# Substitutions at a nanobody interface with an L7ae-like protein

The target is the 50S ribosomal protein L7ae-like protein from Eubacteriaceae: MLKSFDANTIVVGTRQTVKMIKKDKVSRVYIAKDCDEPIQQRIANLCEEHGIEIEQVDTMEELGEAAGIERKTAAVAKLK

The starting binder is a nanobody (VHH) of 125 residues: QVQLVESGGGSVQAGGSLRLSCAASGNTSILRVMGWFRQGPGKEREGVASILIRLNMTYYTDSVKGRFTISQDNAKNTIYLQMNSLKPEDTAMYFCAGLKKIVQGWYRPEYYDYWGRGTQVTVSS

Co-folded model of the target and the binder:
Amino acid sequence: MLKSFDANTIVVGTRQTVKMIKKDKVSRVYIAKDCDEPIQQRIANLCEEHGIEIEQVDTMEELGEAAGIERKTAAVAKLK
Amino acid sequence: QVQLVESGGGSVQAGGSLRLSCAASGNTSILRVMGWFRQGPGKEREGVASILIRLNMTYYTDSVKGRFTISQDNAKNTIYLQMNSLKPEDTAMYFCAGLKKIVQGWYRPEYYDYWGRGTQVTVSS
């Protein structure tokens, strides 16, 4: 089971994750196994291109709970 | 040029386990994705599991989640499929496949560049 993140160390959501990867501000990405396949492909390609470690979590619900939000999310980025 | 060779198939009773191996040889550094497909009697080839080699991300078709685990040993250029809690409907020829780029549709056999010859898995009730 994924433990909760420190809210001050992350950004939440696909859009914010992509934005921060492109700014070279991300140290690790977490992605939900049950999110849409195009989202998984986009995030995987970016992580490979930028040399960022990526970790899969089981569900968007679990990832959302770990990120401290009241709804599911496909991705969370841990900031440098 | 990449060659893929599967091993580990066989016959087992329902509820049993098998572990498949797929050794890659040749210019293996070009592979981004490797995966397992299967084709049962009278059925089309379907995706079972895949792994993004450099990222170690894994994907599974719904019918095998919780029962099958794909993994890799990079030192041996080999991927594995650990199959637990096997059911008669898992009976199929299992194929190893390799893909040079990360694309949407890991489960689509038409996207894969390289194929092994397959190994038979038979699960009796």

The site comprises a target helix, spanning E37 to E48, and a neighbouring strand that carries I54 and Q56. The binder's CDR2 lies across both, CDR3 meets the E37 end of the helix, and R32 of CDR1 forms a salt bridge with target E48. Numbering is sequential along each chain and follows no antibody scheme.

All structures and binding effects here are computational predictions, with no experimental measurement behind them. Each step makes one or more substitutions in the template, the best design at that point.

## CDR2 against the helix and strand

The first step, L55G, removes a binder side chain that rests against target A44, C47, E48 and I54. The substitution weakens predicted affinity for the target. No reliable pose emerges, although the loss of nonpolar bulk between helix and strand is a plausible cause.

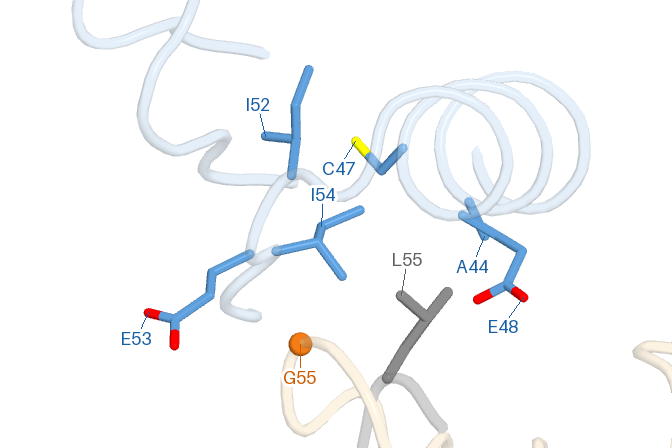
L55G beside target A44, C47, E48, I52, E53 and I54, with the old side chain in gray, the new in orange and target residues in blue. In every panel, a dashed line is a polar contact in that particular model; a bond that most other predictions lack is treated as absent in the text.

L55K offers the same patch a long, charged side chain. With L55K, modelled binding weakens. The binder again cannot be placed with confidence; the cost of burying a charge may outweigh any attraction to target E48.

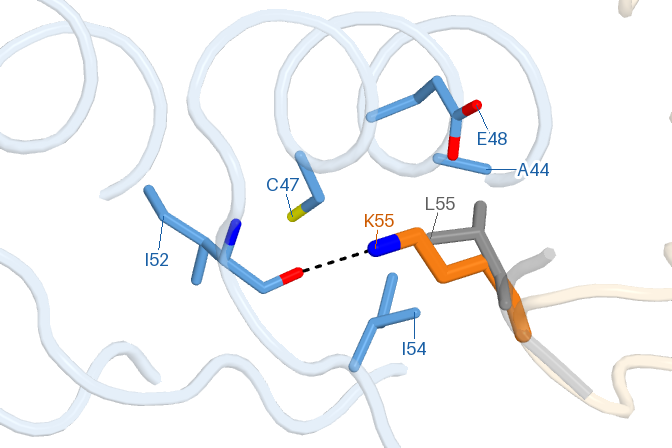
L55K with target A44, C47, E48, I52 and I54.

L52R replaces a binder leucine that only grazes target A44. In this variant, the predicted association is far stronger than in the template. R52 packs against A44 and N45, hydrogen-bonds to Q41 and N45, and forms a salt bridge with E48, suggesting that its reach and charge suit this polar helix face. Binder R54 also pairs with E48, while some packing on target C47, N45 and E37 is lost elsewhere. L52R is carried forward.

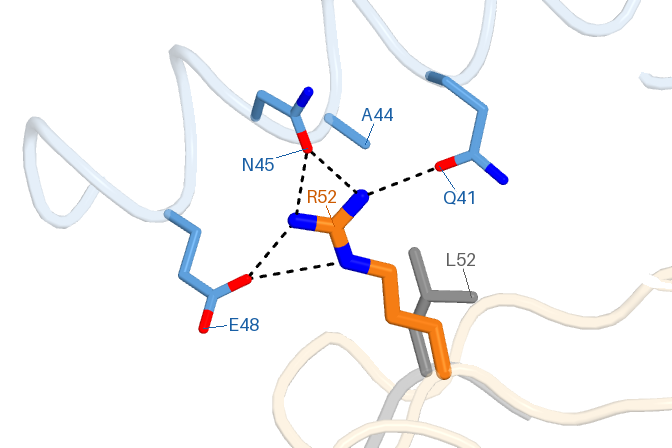
L52R with target Q41, A44, N45 and E48.

## The two ends of the helix

In CDR3, V103P alters a residue in light contact with target E37 and Q41. When it is introduced into the template, computed binding is weakened. Proline retains only the marginal contact with Q41, and binder Y59 stops packing against target Q40. The ring may constrain the loop unfavorably.

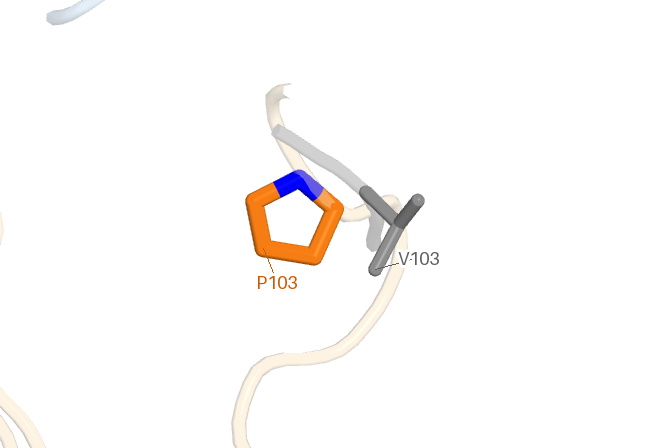
V103P, with no target residue near enough to be drawn.

Q104K changes the next binder residue, which lies against target P38. With lysine in place, predicted affinity falls. K104 finds no stable partner, and binder G105 and W106 lose their backbone hydrogen bonds to target E37. Binder Y107 engages E37 instead, apparently without making up the loss.

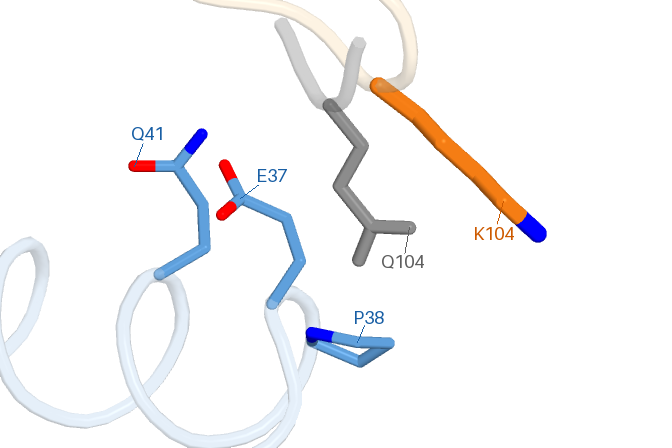
Q104K with target E37, P38 and Q41.

L55K is next made in the template containing R52, where the leucine touches target A44, E48 and I54. The substitution is predicted to weaken affinity greatly. There is no dependable pose to interpret, but the result again suggests that this patch accommodates charge poorly.

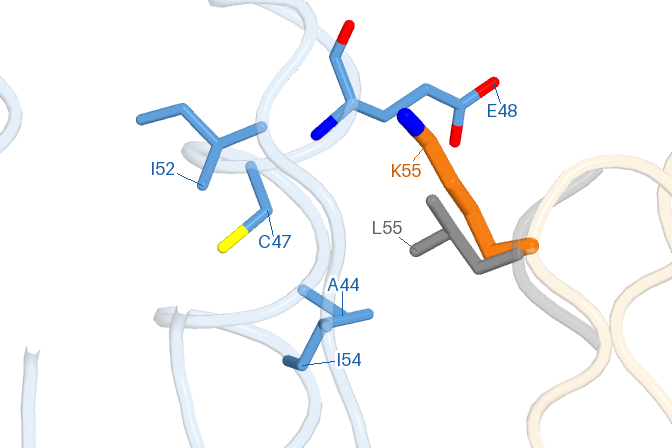
L55K laid onto the earlier design's pose, with target A44, C47, E48, I52 and I54.

G105S adds a side chain to a binder glycine that makes a backbone hydrogen bond to target E37. With G105S, modelled binding weakens. Serine has no lasting target contact, binder W106 loses its own bond to E37, and binder Q104 leaves target P38. The loop probably depends on the small size or backbone freedom of glycine.

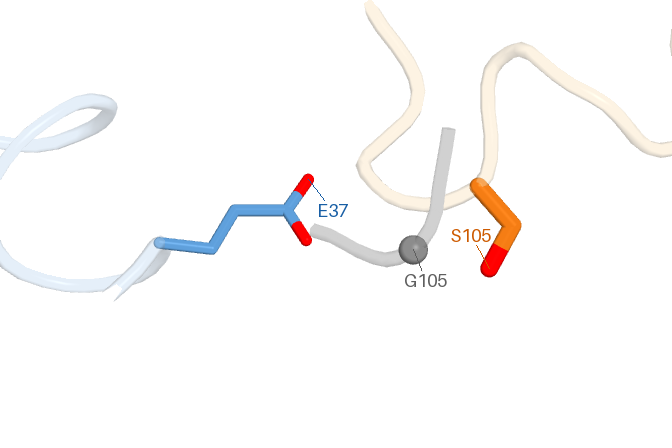
G105S with target E37.

L55F enlarges the CDR2 side chain seated on target A44, E48 and I54. In the L55F variant, computed binding is stronger than in the template. Phenylalanine keeps these contacts and adds C47, likely filling the nonpolar patch more completely. Nearby, binder R54 moves its salt bridge from target E48 to E53, binder N56 gains a backbone hydrogen bond to target Q56, and binder M57 shifts from the strand to target Q40. L55F joins the template.

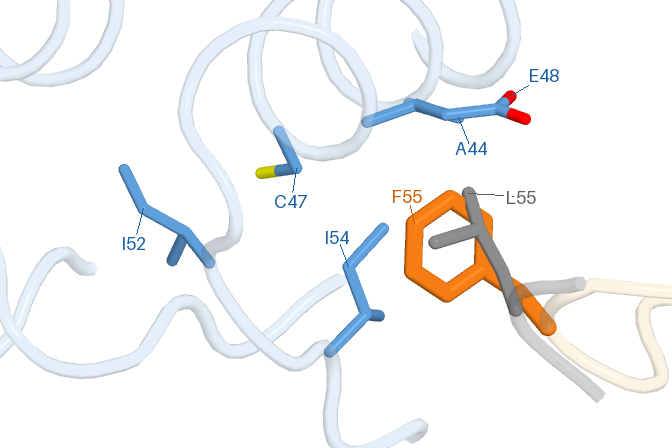
L55F with target A44, C47, E48, I52 and I54.

## CDR3 around target P38 and Q41

Q104L replaces the binder glutamine on target P38 with a nonpolar residue. When it is introduced into the template, predicted binding is greatly weakened. Leucine packs against both P38 and Q41, but binder Y59 loses its hydrogen bond to target Q40, and binder R54 its packing on E48. The backbone hydrogen bond to target Q56 passes from binder N56 to T58, and M57 regains contact with Q56. These exchanges do not readily explain so large a decline.

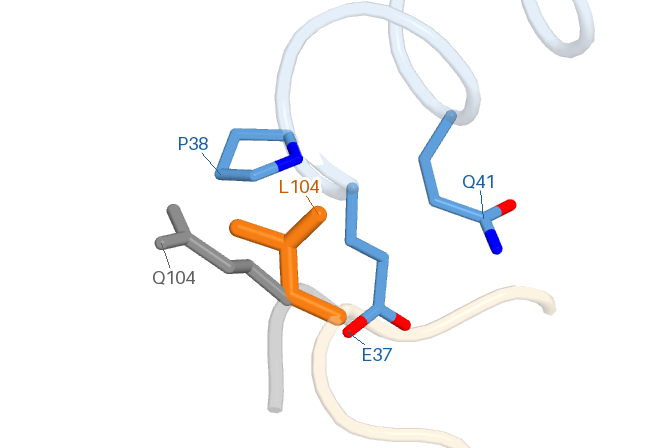
Q104L with target E37, P38 and Q41.

The next step combines K101D/V103K/Q104L/Y111N in CDR3. Binder K101 and Y111 have no persistent target contact, V103 brushes target E37, and Q104 rests on P38. When these substitutions enter the binder together, predicted affinity rises, and all four are retained.

D101 and N111 make no regular contact either, K103 only brushes E37, and the remaining changes match those of Q104L alone. The contacts therefore do not explain the reversal. An effect on loop conformation or charge distribution is possible, but no single substitution can be credited.

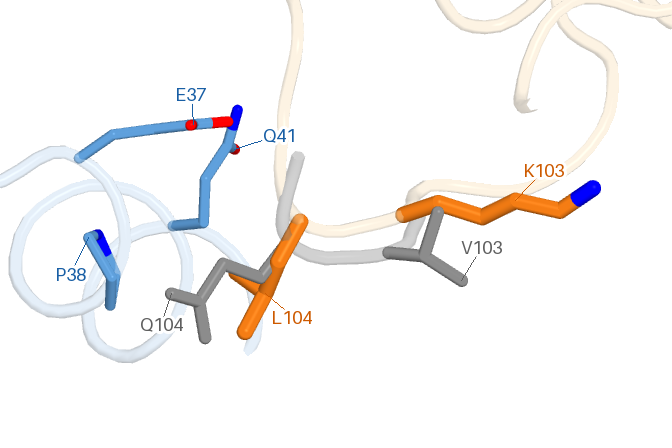
Q104L and V103K with target E37, P38 and Q41.

## The polar rim of the site

R54K exchanges the binder arginine paired with target E53 for another cation. The substitution lowers computed affinity. Lysine packs against target E48 without forming the salt bridge, while binder M57 gains contact with target I54. Charge alone seems insufficient, perhaps because pairing with E53 requires the longer reach and broad guanidinium group of arginine.

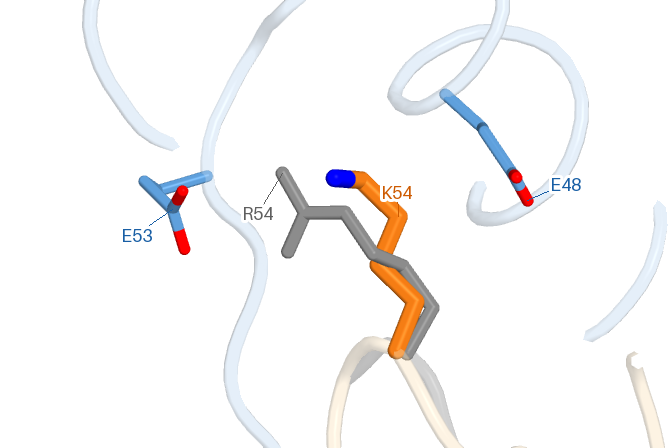
R54K with target E48 and E53.

R32F/Y59H/I102V/G105E spans all three binder loops. In the template, R32 pairs with target E48, Y59 lies on E37, Q40 and Q41 and hydrogen-bonds to Q41, I102 skims Q41 and N45, and G105 bonds to E37. With this set, modelled binding weakens sharply.

F32 touches E48 but cannot form a salt bridge, H59 keeps E37 and bonds to Q40 but leaves Q41, and E105 has no stable contact. V102 gains a backbone hydrogen bond to N45 and packing on N45 and E48. The lost ion pair and an acid placed near E37 may both contribute, though their effects cannot be separated.

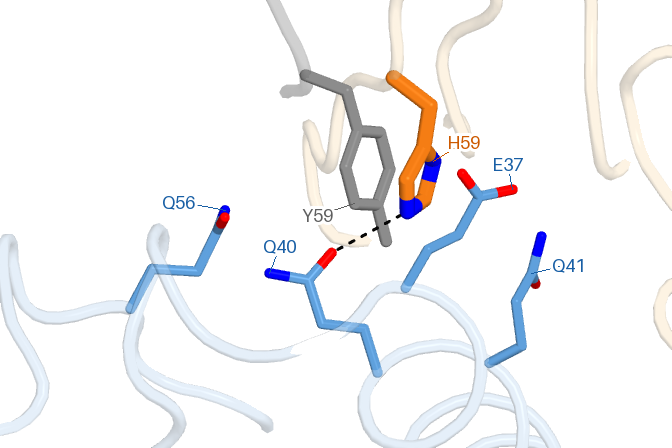
Y59H with target E37, Q40, Q41 and Q56.

I102V alone shortens the binder side chain that skims target Q41 and N45. In this variant, predicted binding is about as strong as in the template, which is kept. Valine makes the same faint contacts, so the missing methyl group appears to matter little.

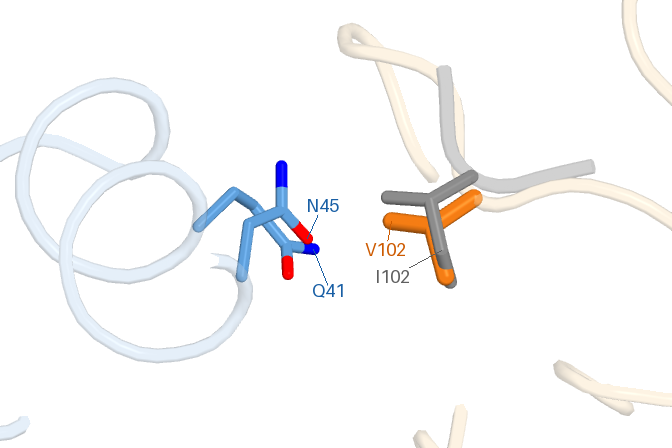
I102V with target Q41 and N45.

L104F puts an aromatic ring where the binder leucine meets target P38 and Q41. Its introduction leaves computed binding essentially unchanged, and leucine stays in the template. Phenylalanine covers the same residues, and binder Y59 recovers a hydrogen bond to target Q40. This surface seems to accept extra bulk without rewarding it.

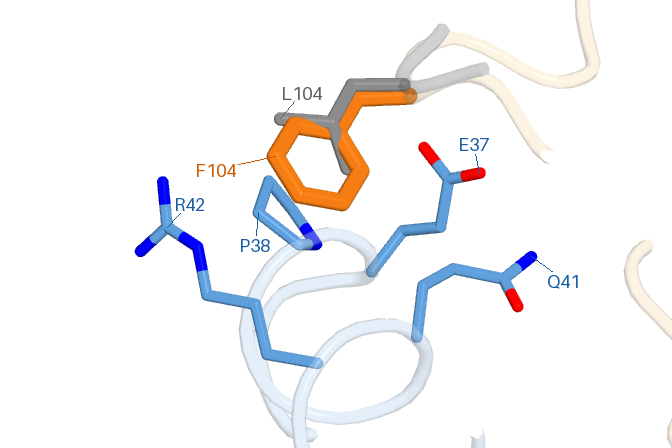
L104F with target E37, P38, Q41 and R42.

## The central patch and the loop at target E37

R52T/F55I/Y59Q/W106Y alters binder residues along the whole helix. R52 bonds to target Q41, N45 and E48; F55 covers A44, C47, E48 and I54; Y59 lies on E37, Q40 and Q41; and W106 holds E37 through packing and a backbone hydrogen bond. When this set is put into the binder, predicted affinity falls steeply. No trustworthy pose results. Shortening several contact residues at once probably removes too much of the interface.

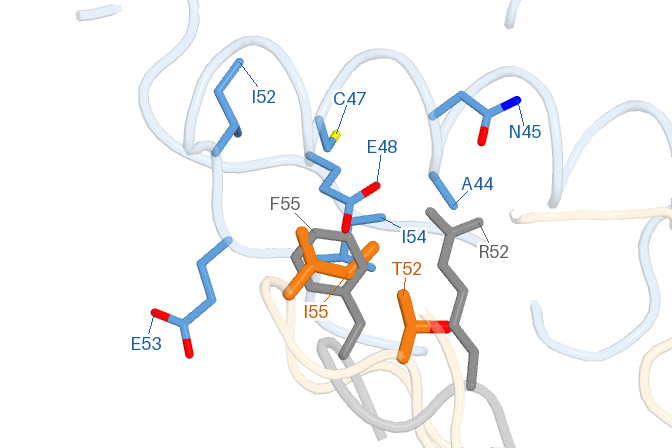
F55I and R52T with target A44, N45, C47, E48, I52, E53 and I54.

F55Y adds a hydroxyl to the binder ring on target A44, C47, E48 and I54. The substitution greatly weakens modelled affinity. Tyrosine hydrogen-bonds to the backbone of C47, E48 and I52 and gains packing on E53, but it leaves A44, and binder T58 loses its backbone bond to target Q56. The hydroxyl may displace the ring, and its new bonds may not repay the cost of shedding water.

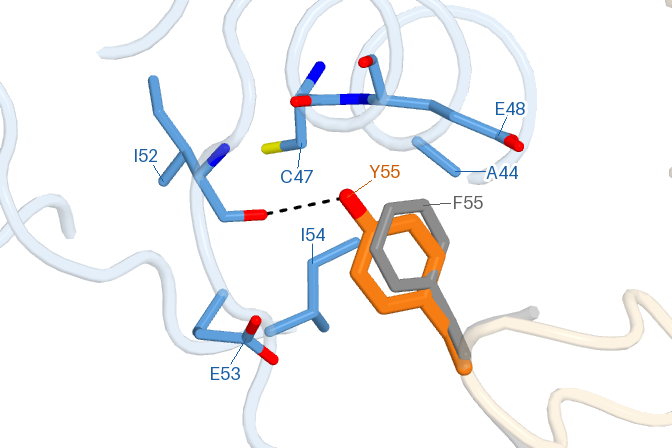
F55Y with target A44, C47, E48, I52, E53 and I54.

M57V/L104N/G105E/W106H changes CDR2 and CDR3 together. Binder M57 contacts target Q40, A44 and Q56, L104 covers P38 and Q41, and G105 and W106 make backbone hydrogen bonds to E37. With these substitutions, binding is expected to weaken markedly. The pose is too uncertain to assign contacts or a cause, although reduced nonpolar packing and repulsion between binder E105 and target E37 are candidates.

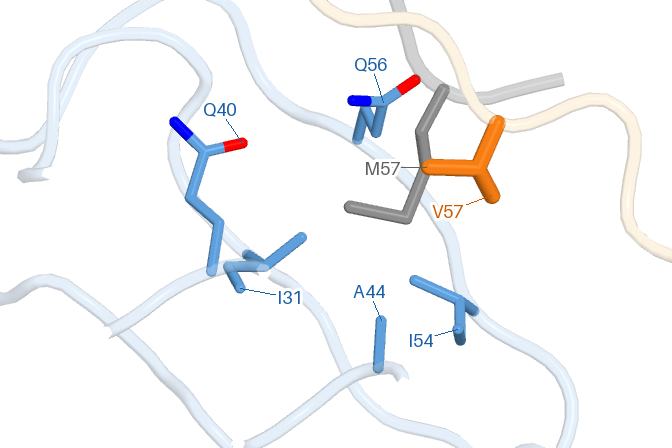
M57V with target I31, Q40, A44, I54 and Q56.

## The interface as a whole

The best design carries L52R/L55F/K101D/V103K/Q104L/Y111N. Its interface is modelled with confidence, and its predicted binding is far better than that of the starting nanobody.

Its sequence is: QVQLVESGGGSVQAGGSLRLSCAASGNTSILRVMGWFRQGPGKEREGVASIRIRFNMTYYTDSVKGRFTISQDNAKNTIYLQMNSLKPEDTAMYFCAGLKDIKLGWYRPENYDYWGRGTQVTVSS

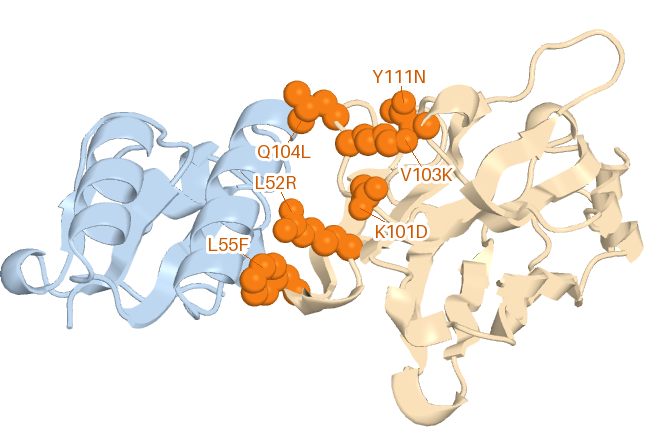
The final complex, with the target in pale blue, the binder in pale orange and the side chains that differ from the start as orange spheres.

The predictions favor a binder whose CDR2 combines a nonpolar centre with arginines around it. At binder position 52, arginine reaches target Q41, N45 and E48, and at 54 it serves E53 better than lysine does. At 55, phenylalanine suits the patch between helix and strand better than leucine, whereas glycine, lysine and tyrosine are disfavored. Binder R32, M57, T58 and Y59 complete this surface, though none is varied in isolation.

In CDR3, the predictions favor glycine at 105, with the backbone hydrogen bonds from G105 and W106 to target E37 intact. Position 102 accepts isoleucine or valine. Position 104 accepts leucine or phenylalanine alongside D101, K103 and N111, although leucine without those partners is strongly disfavored. The models argue against proline at 103, lysine at 104, and any trade of the nonpolar fit at 55 for additional hydrogen bonds.